Researcher: The binder, an antibody Fv, covers a surface of helix, strands and loops on a PAS domain S-box-containing protein from Gammaproteobacteria.

The target sequence is: MITDREKLMETRRHCKDLKHTEIAVQSLDFSGSILDVSPAWLDAMGYQREEVIGRHFFEFLDKQSLMKVDSCFPRLKDFGYVDAVPLGLMRKDKSVLKVTLTGTSLYGPNGTFIRTFCELTPAANEQ

The starting design is: VH: EVQLVQSGAEVKKPGASVKVSCKASGYTPNPRVIHWVRQAPGQGLEWIGGISIDYLPTIYRRKFQGRVTMTADTSTSTVYMELSSLRSEDTAVYYCARQLGRFLAYWGQGTLVTVSS VL: DVQVTQSPSSLSASVGDRVTITCRSSQSIYLRYVGDLVSWYLHKPGKAPQLLIYEVSNRASGVPDRFSGSGSGTDFTLTISSLQPEDFATYYCMQPYRPPYTFGQGTKVEIK

The predicted pose of the binder on its target:
């Protein structure tokens, strides 16, 4: 029993953009392609937005992290949450940014997966 | 219409294992996740864990880690929960439940597992 | 782990009464991009549990209007505005915020 108000609220959830988000956040579709990133994400990674939207997030991972996300991305999609996953991200200048990723999933009113929201926190020993 | 049909009641001795099945029918969108929940006599509902039918990742409540194994047959949309090293306190009705978004929308009829000497 | 605690553990009420059941989580169950996450289930002996309310306040399909949910942060309520004979059951809140998923202890509603 989903009202017109509830449908409107779900549509607004689906269209949420990250331009005003002050922390590093990324959002992926079901396949892992980047739907949106926050300005803090772009600053940390050294990219322009146009260079990353539509690309697969795995392109930005070091080799060790690819194996981690192969296991945790299905968990995120299916169970809706992953906590503090340590990853190495490849910046545009080829340096590695070490982060921990905490992710959540957004589902539509019929239970359909819509997108992820993942927060990236720099590792304490980023040296 | 989504329906979940579970295997029948089981009587087991302490130390044995039990394997309960849950066959899902009907169309639902991805993700297709089945959770297992039990209720011991006089107790509330207790979540055991969950499994994705299609991609097979599992999660288990820590209390059951090492004793529970969940598997799935994607071609028949059937999941299995095996609980080993049974104790008398494992006597309960075991339910499978189909996740929709973040809530347990559809439930199986329950399977009574009795553990007695 | 997130725990949820219900009160009362049981209550007796008459047909037509307004009944309120509370659920308190041990920590915030708010997801920044989703909202507060609590669901409510009804369970009768010999029957499978039944989803009543999801995401705090949304009634599941086929659930009568007399059932409503509210709350935020750590404090949530299920309200039955006019108790009916078929509402004799045990009610559970559940947090689907993060694993392990946890149920409240249950609230048994008995008809006087």
């Amino acid at each position: 029993m989903i009202t017109d108000r509830e449908k409107l609220m779900e549509t607004r959830r689906h269209c949420k953009d990250l331009k005003h988000t002050e922390i590093a956040v990324q959002s992926l579709d079901f396949s892992g392609s980047i739907l949106d990133v926050s300005p803090a994400w772009l600053d940390a990674m050294g990219y322009q937005r146009e260079e990353v939207i539509g690309r697969h997030f795995f392109e930005f991972l070091d080799k060790q992290s690819l194996m981690k996300v192969d296991s945790c991305f299905p968990r995120l999609k299916d169970f809706g949450y992953v906590d503090a996953v340590p990853l190495g991200l490849m910046r545009k200048d080829k340096s590695v940014l070490k982060v921990t990723l905490t992710g959540t999933s957004l589902y539509g009113p019929n239970g359909t997966f819509i997108r992820t929201f993942c927060e990236l926190t720099p590792a304490a020993n980023e040296q | 219409e989504v329906q979940l049909v579970q295997s029948g009641a089981e009587v087991k001795k302490p130390g044995a294992s039990v394997k309960v099945s849950c066959k899902a029918s009907g169309y639902t969108p991805n993700p297709r996740v089945i959770h297992w929940v039990r209720q011991a006599p006089g107790q509330g509902l207790e979540w055991i864990g969950g499994i994705s039918i299609d991609y097979l990742p599992t999660i288990y409540r820590r209390k059951f880690q090492g004793r529970v194994t969940m598997t799935a047959d994607t071609s028949t949309s059937t999941v299995y929960m095996e609980l080993s090293s049974l104790r008398s306190e494992d006597t309960a009705v075991y339910y499978c439940a189909r996740q929709l978004g973040r809530f347990l929308a559809y439930w199986g009829q329950g399977t009574l597992v009795t553990v007695s000497s | 782990d997130v725990q949820v605690t219900q009160s009362p553990s049981s209550l007796s009420a008459s047909v037509g009464d307004r009944v309120t059941i509370t659920c308190r989580s041990s920590q915030s169950i708010y997801l920044r991009y989703v909202g507060d996450l609590v669901s409510w289930y009804l369970h009768k002996p010999g029957k499978a549990p039944q989803l009543l309310i999801y995401e705090v306040s949304n009634r599941a399909s086929g659930v009568p209007d007399r059932f409503s949910g509210s709350g935020s942060g750590t404090d949530f309520t299920l309200t039955i505005s006019s108790l009916q004979p078929e509402d004799f059951a045990t009610y559970y809140c559940m947090q689907p915020y993060r694993p392990p998923y946890t149920f409240g202890q249950g609230t048994k509603v008995e008809i006087k």

Modeller: Binder residues take H: for the heavy chain and L: for the light, numbered sequentially along each, and target residues have no prefix. Every structure and every effect on binding here is computed, not measured. Each mutant is built on, and compared with, the best design so far, which I call the reference.

Researcher: Describe the change in predicted affinity from L:Y54F.

Modeller: Predicted affinity holds steady, so the starting design remains the reference. This framework tyrosine only grazes I2, and phenylalanine, lacking the hydroxyl, makes no lasting contact with the target. There seems to be little to lose here.

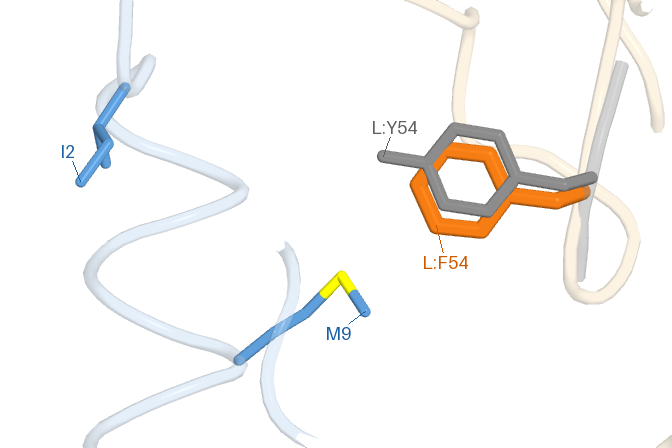
L:Y54F is shown with the old side chain in gray, the new one in orange, and target residues I2 and M9 in blue. Each close-up shows one of several predicted models, with close polar atoms joined by dashes; only those that persist from model to model count as bonds in the text.

Researcher: Does L:L31Y tend to improve or spoil binding?

Modeller: It seems to do neither in the predictions, and leucine stays. In CDR-L1, the leucine rests against T104 on a target strand, and the larger tyrosine reaches Y81 as well. Elsewhere, H:R102 gains a hydrogen bond to T104 and L:Y33 meets V25, yet the added contacts bring no clear benefit.

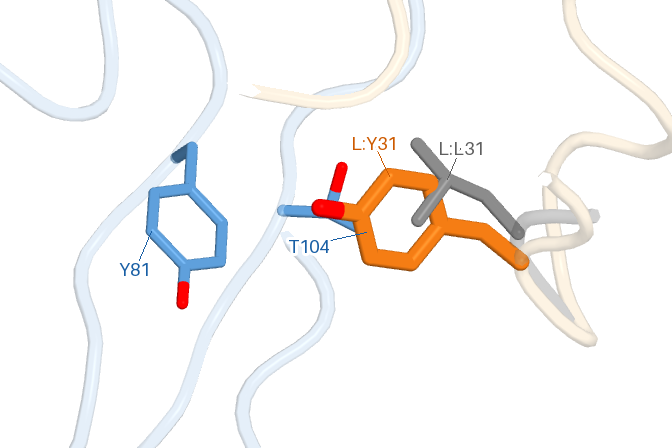
L:L31Y is shown with target residues Y81 and T104.

Researcher: Characterise the effect of H:P29S.

Modeller: Neutral: modelled binding is unaltered, and the reference keeps proline. This CDR-H1 residue lies against N110 and T112 in a target loop, which serine only brushes. Neither the ring's contact nor its rigidity appears essential.

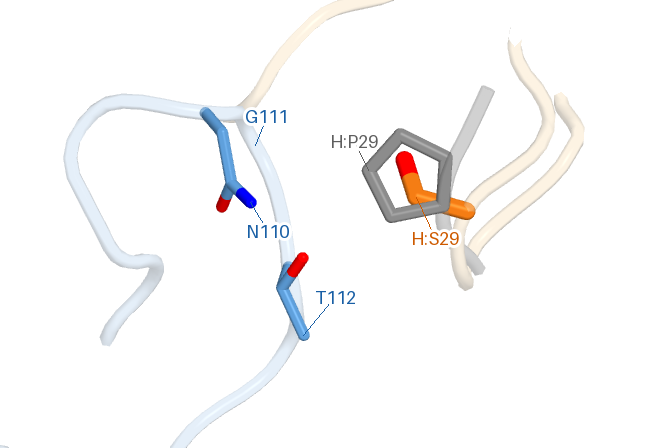
H:P29S is shown beside target residues N110, G111 and T112.

Researcher: Briefly: L:L31N and binding?

Modeller: It improves predicted binding, and this mutant becomes the reference. Asparagine sits against T104 as leucine does, while H:R102 gains a hydrogen bond to T104 and L:Y33 settles onto V25 and T104. The tyrosine mutant shares some of those gains without benefit, but not the contact between L:Y33 and T104. A compact polar side chain may therefore help by letting that nearby ring seat more fully.

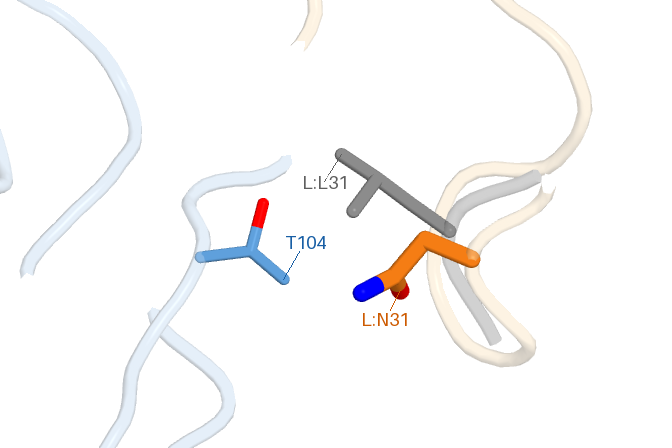
L:L31N is shown next to target residue T104.

Researcher: Is L:Y33N a gain-of-affinity mutation?

Modeller: No, it reduces predicted affinity and is dropped. In the reference, this CDR-L1 tyrosine spreads over V25, T104, F117 and E119 on the target's strands and hydrogen-bonds to E119. Asparagine retains only the F117 contact. It is probably too short and polar to replace a ring that both covers nonpolar surface and carries a hydroxyl out to a carboxylate.

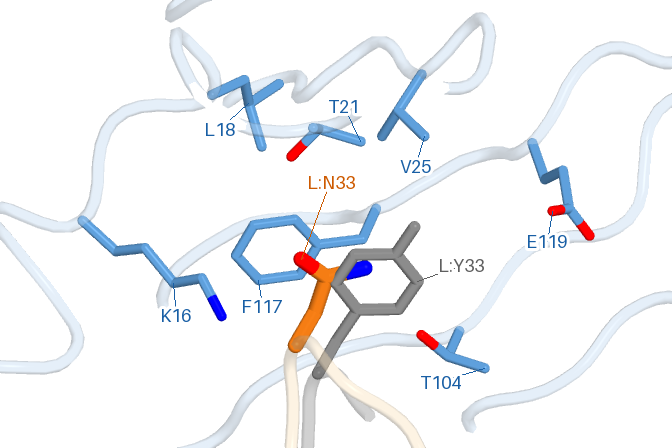
L:Y33N is shown among target residues including V25, T104, F117 and E119.

Researcher: How does predicted affinity change with L:Y101M?

Modeller: It stays about level, and tyrosine is retained. This CDR-L3 residue hydrogen-bonds to the backbone of F79, whereas methionine has no hydroxyl and finds no stable partner. The backbone hydrogen bond between H:N30 and F113 also disappears. The contacts do not explain why these losses are tolerated.

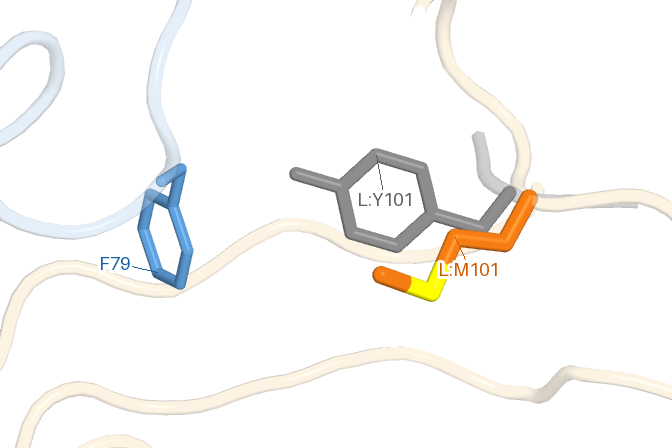
L:Y101M is shown with target residue F79.

Researcher: Is L:V34W likely to improve binding or spoil it?

Modeller: It is expected to spoil it, so valine stays. This CDR-L1 valine touches L106, and tryptophan extends across T104, S105 and L106. However, its neighbour L:Y33 loses its packing against V25, T104 and E119. The bulky indole seems to crowd the tyrosine out of contacts worth more than its own.

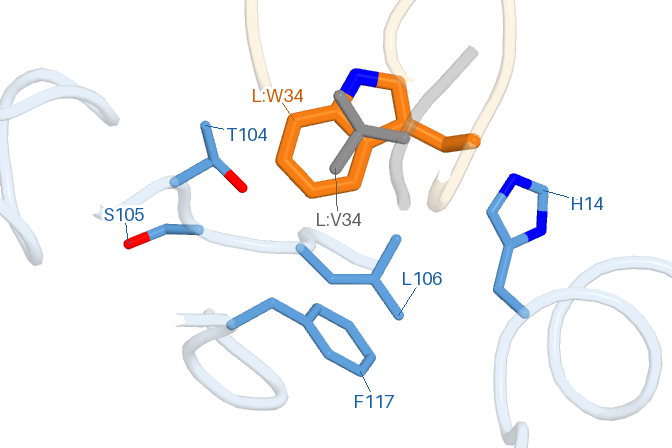
L:V34W is shown with target residues including T104, S105 and L106.

Researcher: Characterise what L:Y33I does to binding.

Modeller: Unfavourable: computed binding suffers, and the reference stands. Isoleucine keeps the contact with F117 but gives up V25, T104 and E119, including the hydrogen bond. Since asparagine shows the same losses, I infer that hydrophobicity alone is not enough, and that the site favours tyrosine's reach and shape.

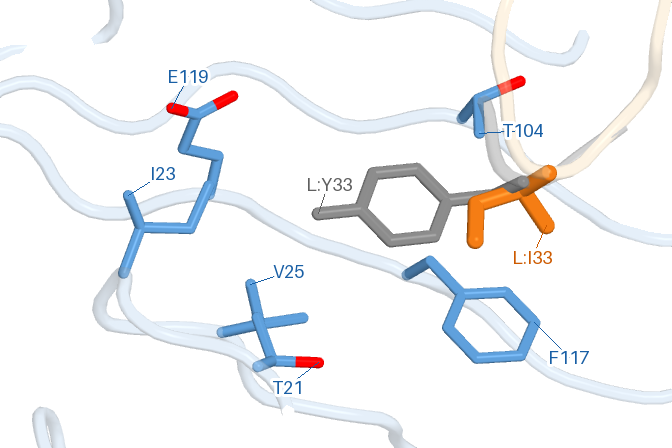
L:Y33I is shown amid target residues including V25, T104, F117 and E119.

Researcher: In short: H:F103R and binding?

Modeller: Predicted binding improves, and the mutation joins L:L31N in the reference. Phenylalanine at this CDR-H3 position has no persistent contact with the target, while arginine hydrogen-bonds to the backbone of P109. A long, flexible donor suits an accessible loop carbonyl, which plausibly accounts for the gain.

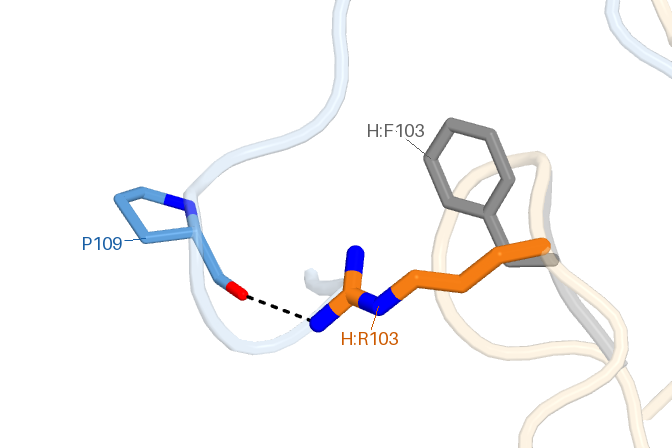
H:F103R is shown beside target residue P109.

Researcher: Does H:N30G raise affinity?

Modeller: No, predicted affinity is essentially unchanged, and asparagine stays. Its backbone, in CDR-H1, hydrogen-bonds to the backbone of F113. Glycine loses that bond and only skims G111, T112 and F113, and H:P29 comes away from T112. Meanwhile H:Y55 gains contact with P74, which may compensate.

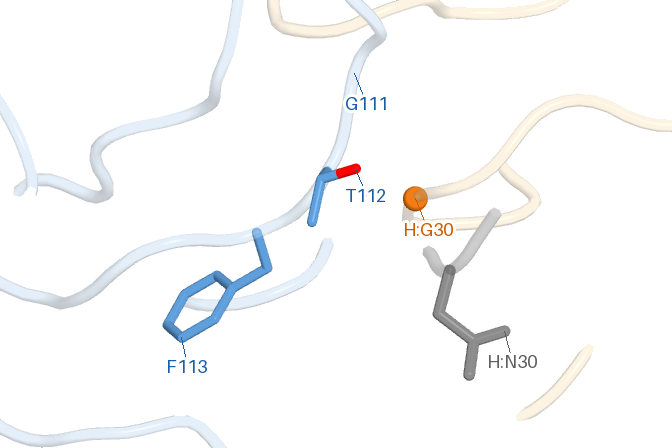
H:N30G is shown with target residues G111, T112 and F113.

Researcher: Describe what happens to predicted affinity with L:N31T.

Modeller: Predicted affinity falls, so the reference keeps asparagine. Threonine makes only glancing contact with T104, and L:Y33 no longer lies snugly against V25 and E119. Being small and polar is evidently insufficient here. Threonine's branch close to the backbone may shift the loop and unseat the tyrosine.

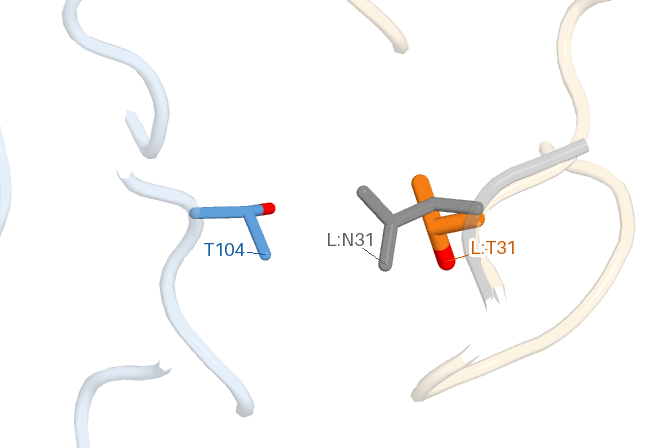
L:N31T is shown next to target residue T104.

Researcher: Does L:Y33T tend to help or harm binding?

Modeller: It is predicted to harm it greatly, and is not kept. Threonine touches L106 and F117 but loses the tyrosine's contacts with V25, T104 and E119. T104 also gains a hydrogen bond with L:N31 and loses the one with H:R102. That disturbance beyond the mutated site may be why the penalty is larger than for asparagine or isoleucine.

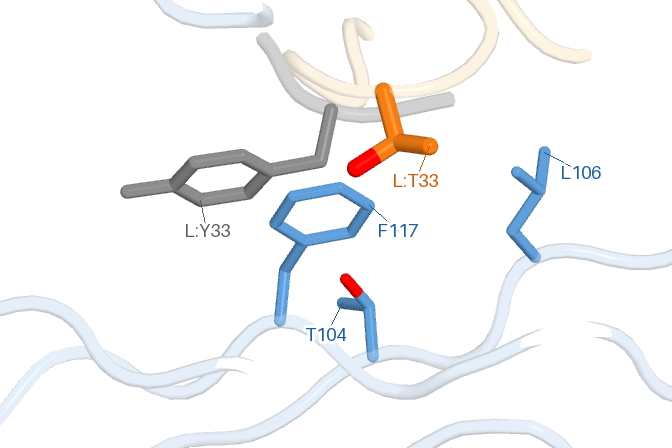
L:Y33T is shown with target residues T104, L106 and F117, with the old binder laid onto the new pose.

Researcher: How would you characterise L:R32H?

Modeller: Neutral: predicted binding is much the same, and arginine remains. This CDR-L1 arginine forms a salt bridge with E119, whereas the shorter, mostly uncharged histidine just brushes K16. L:N31 also loses its contact with T104. The salt bridge may contribute little overall, since pairing charges means giving up some of their favourable contact with water.

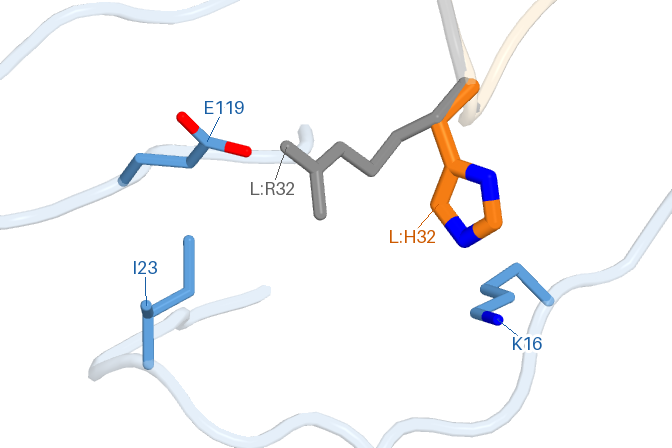
L:R32H is shown with target residues K16, I23 and E119.

Researcher: Briefly: H:P29S on the current reference?

Modeller: No clear effect on modelled binding, so proline stays again. Here proline lies against G111 and T112, and serine instead hydrogen-bonds to the backbone of N110. Exchanging that packing for a polar contact looks like an even trade.

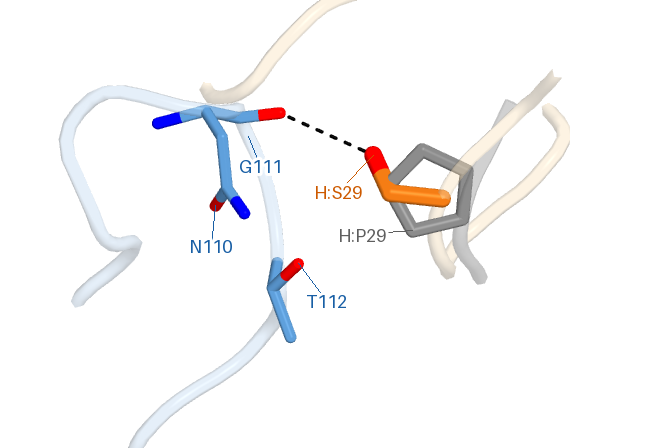
H:P29S is shown near target residues N110, G111 and T112.

Researcher: Is H:N30H a gain-of-affinity mutation?

Modeller: No, computed affinity is about the same, and the reference stands. Histidine preserves the backbone bond to F113, leans on the target's F30 and hydrogen-bonds to D78, while L:N31 loses contact with T104. Taken with the glycine mutant, this suggests a position tolerant of quite different side chains.

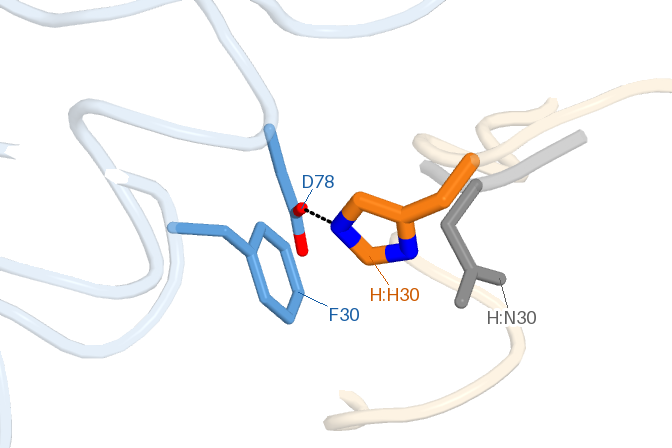
H:N30H is shown with target residues F30 and D78.

Researcher: Describe the change in predicted affinity from H:L100E.

Modeller: Predicted affinity holds steady, and leucine is retained. This CDR-H3 leucine rests on N110 and G111, and glutamate keeps only N110. A charge is usually costly to bury, so the position may be partly open to solvent.

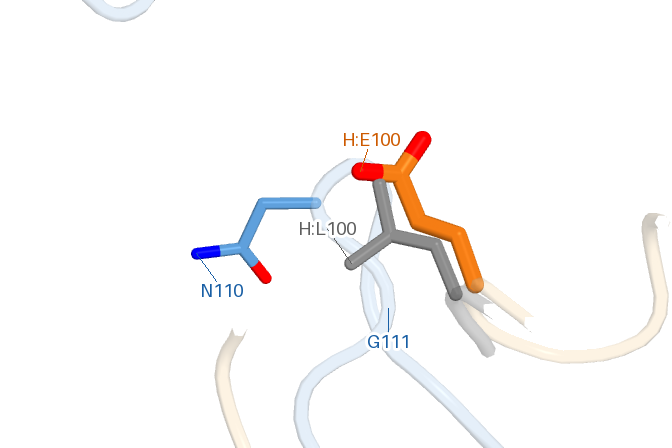
H:L100E is shown beside target residues N110 and G111.

Researcher: Does H:P57I tend to improve or spoil binding?

Modeller: It is predicted to improve it, and this mutant becomes the reference. In CDR-H2, proline contacts P74 and F79 on the target's helical surface, whereas isoleucine contacts only P74. The gains appear in its neighbours: H:Y55 meets P74 and hydrogen-bonds to K77, and H:I59 settles against R75. Removing proline's backbone constraint may let the loop fit the helix better, although the isoleucine side chain could also contribute.

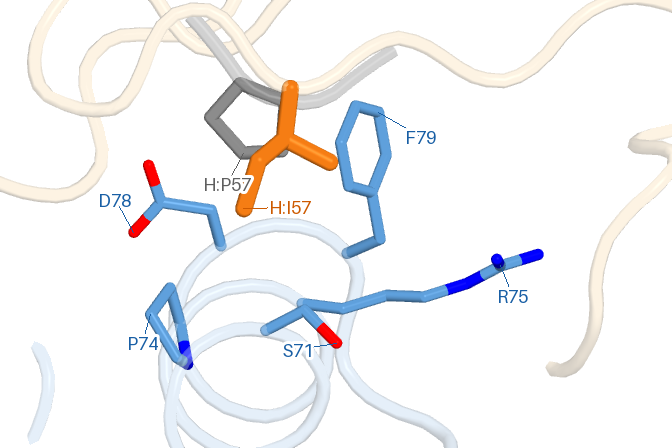
H:P57I is shown with target residues S71, P74, R75, D78 and F79.

Researcher: Which design is best overall?

Modeller: The one carrying L:L31N/H:F103R/H:P57I. Its predicted binding is far better than that of the starting design, and its interface is modelled with confidence.

Its sequence is: VH: EVQLVQSGAEVKKPGASVKVSCKASGYTPNPRVIHWVRQAPGQGLEWIGGISIDYLITIYRRKFQGRVTMTADTSTSTVYMELSSLRSEDTAVYYCARQLGRRLAYWGQGTLVTVSS VL: DVQVTQSPSSLSASVGDRVTITCRSSQSIYNRYVGDLVSWYLHKPGKAPQLLIYEVSNRASGVPDRFSGSGSGTDFTLTISSLQPEDFATYYCMQPYRPPYTFGQGTKVEIK

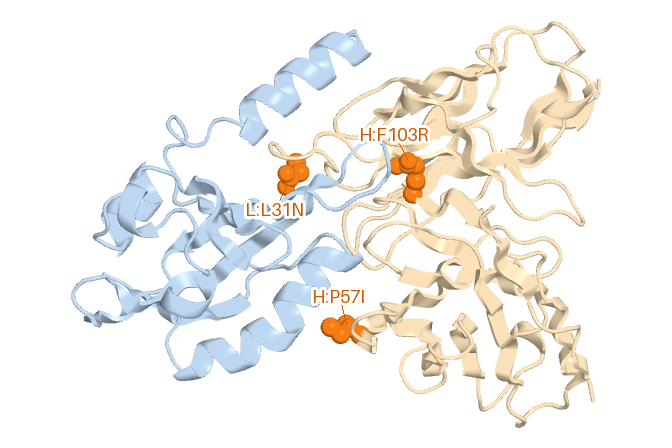
The whole final complex is shown with the target in pale blue, the binder in pale orange, and side chains that differ from the start as orange spheres.

Researcher: What does this target want from a binder?

Modeller: On the strands, the predictions favour tyrosine at L:33, covering V25, T104 and F117 and hydrogen-bonding to E119. They also favour neighbours that seem to leave it well seated: asparagine at L:31 and a small valine at L:34. At H:103, arginine is preferred to phenylalanine and reaches the backbone of P109. At H:57, isoleucine is preferred to proline, with H:Y55 and H:I59 lying along the helix.

The rest of the modelled interface includes H:P31, H:V33, H:H35, H:S52 and H:Q99 around D78 and F79, H:R102 bonding to G80, T104 and S105, and L:R98 engaging Y81 and D83. No mutant varies these, so their importance is inferred from contacts alone. H:29, H:30, H:100, L:32, L:54 and L:101 tolerate the replacements tried.

The predictions argue against smaller side chains at L:33, threonine at L:31 and tryptophan's bulk at L:34. Overall, they favour side chains that let their neighbours fit the target over those that merely add contacts of their own.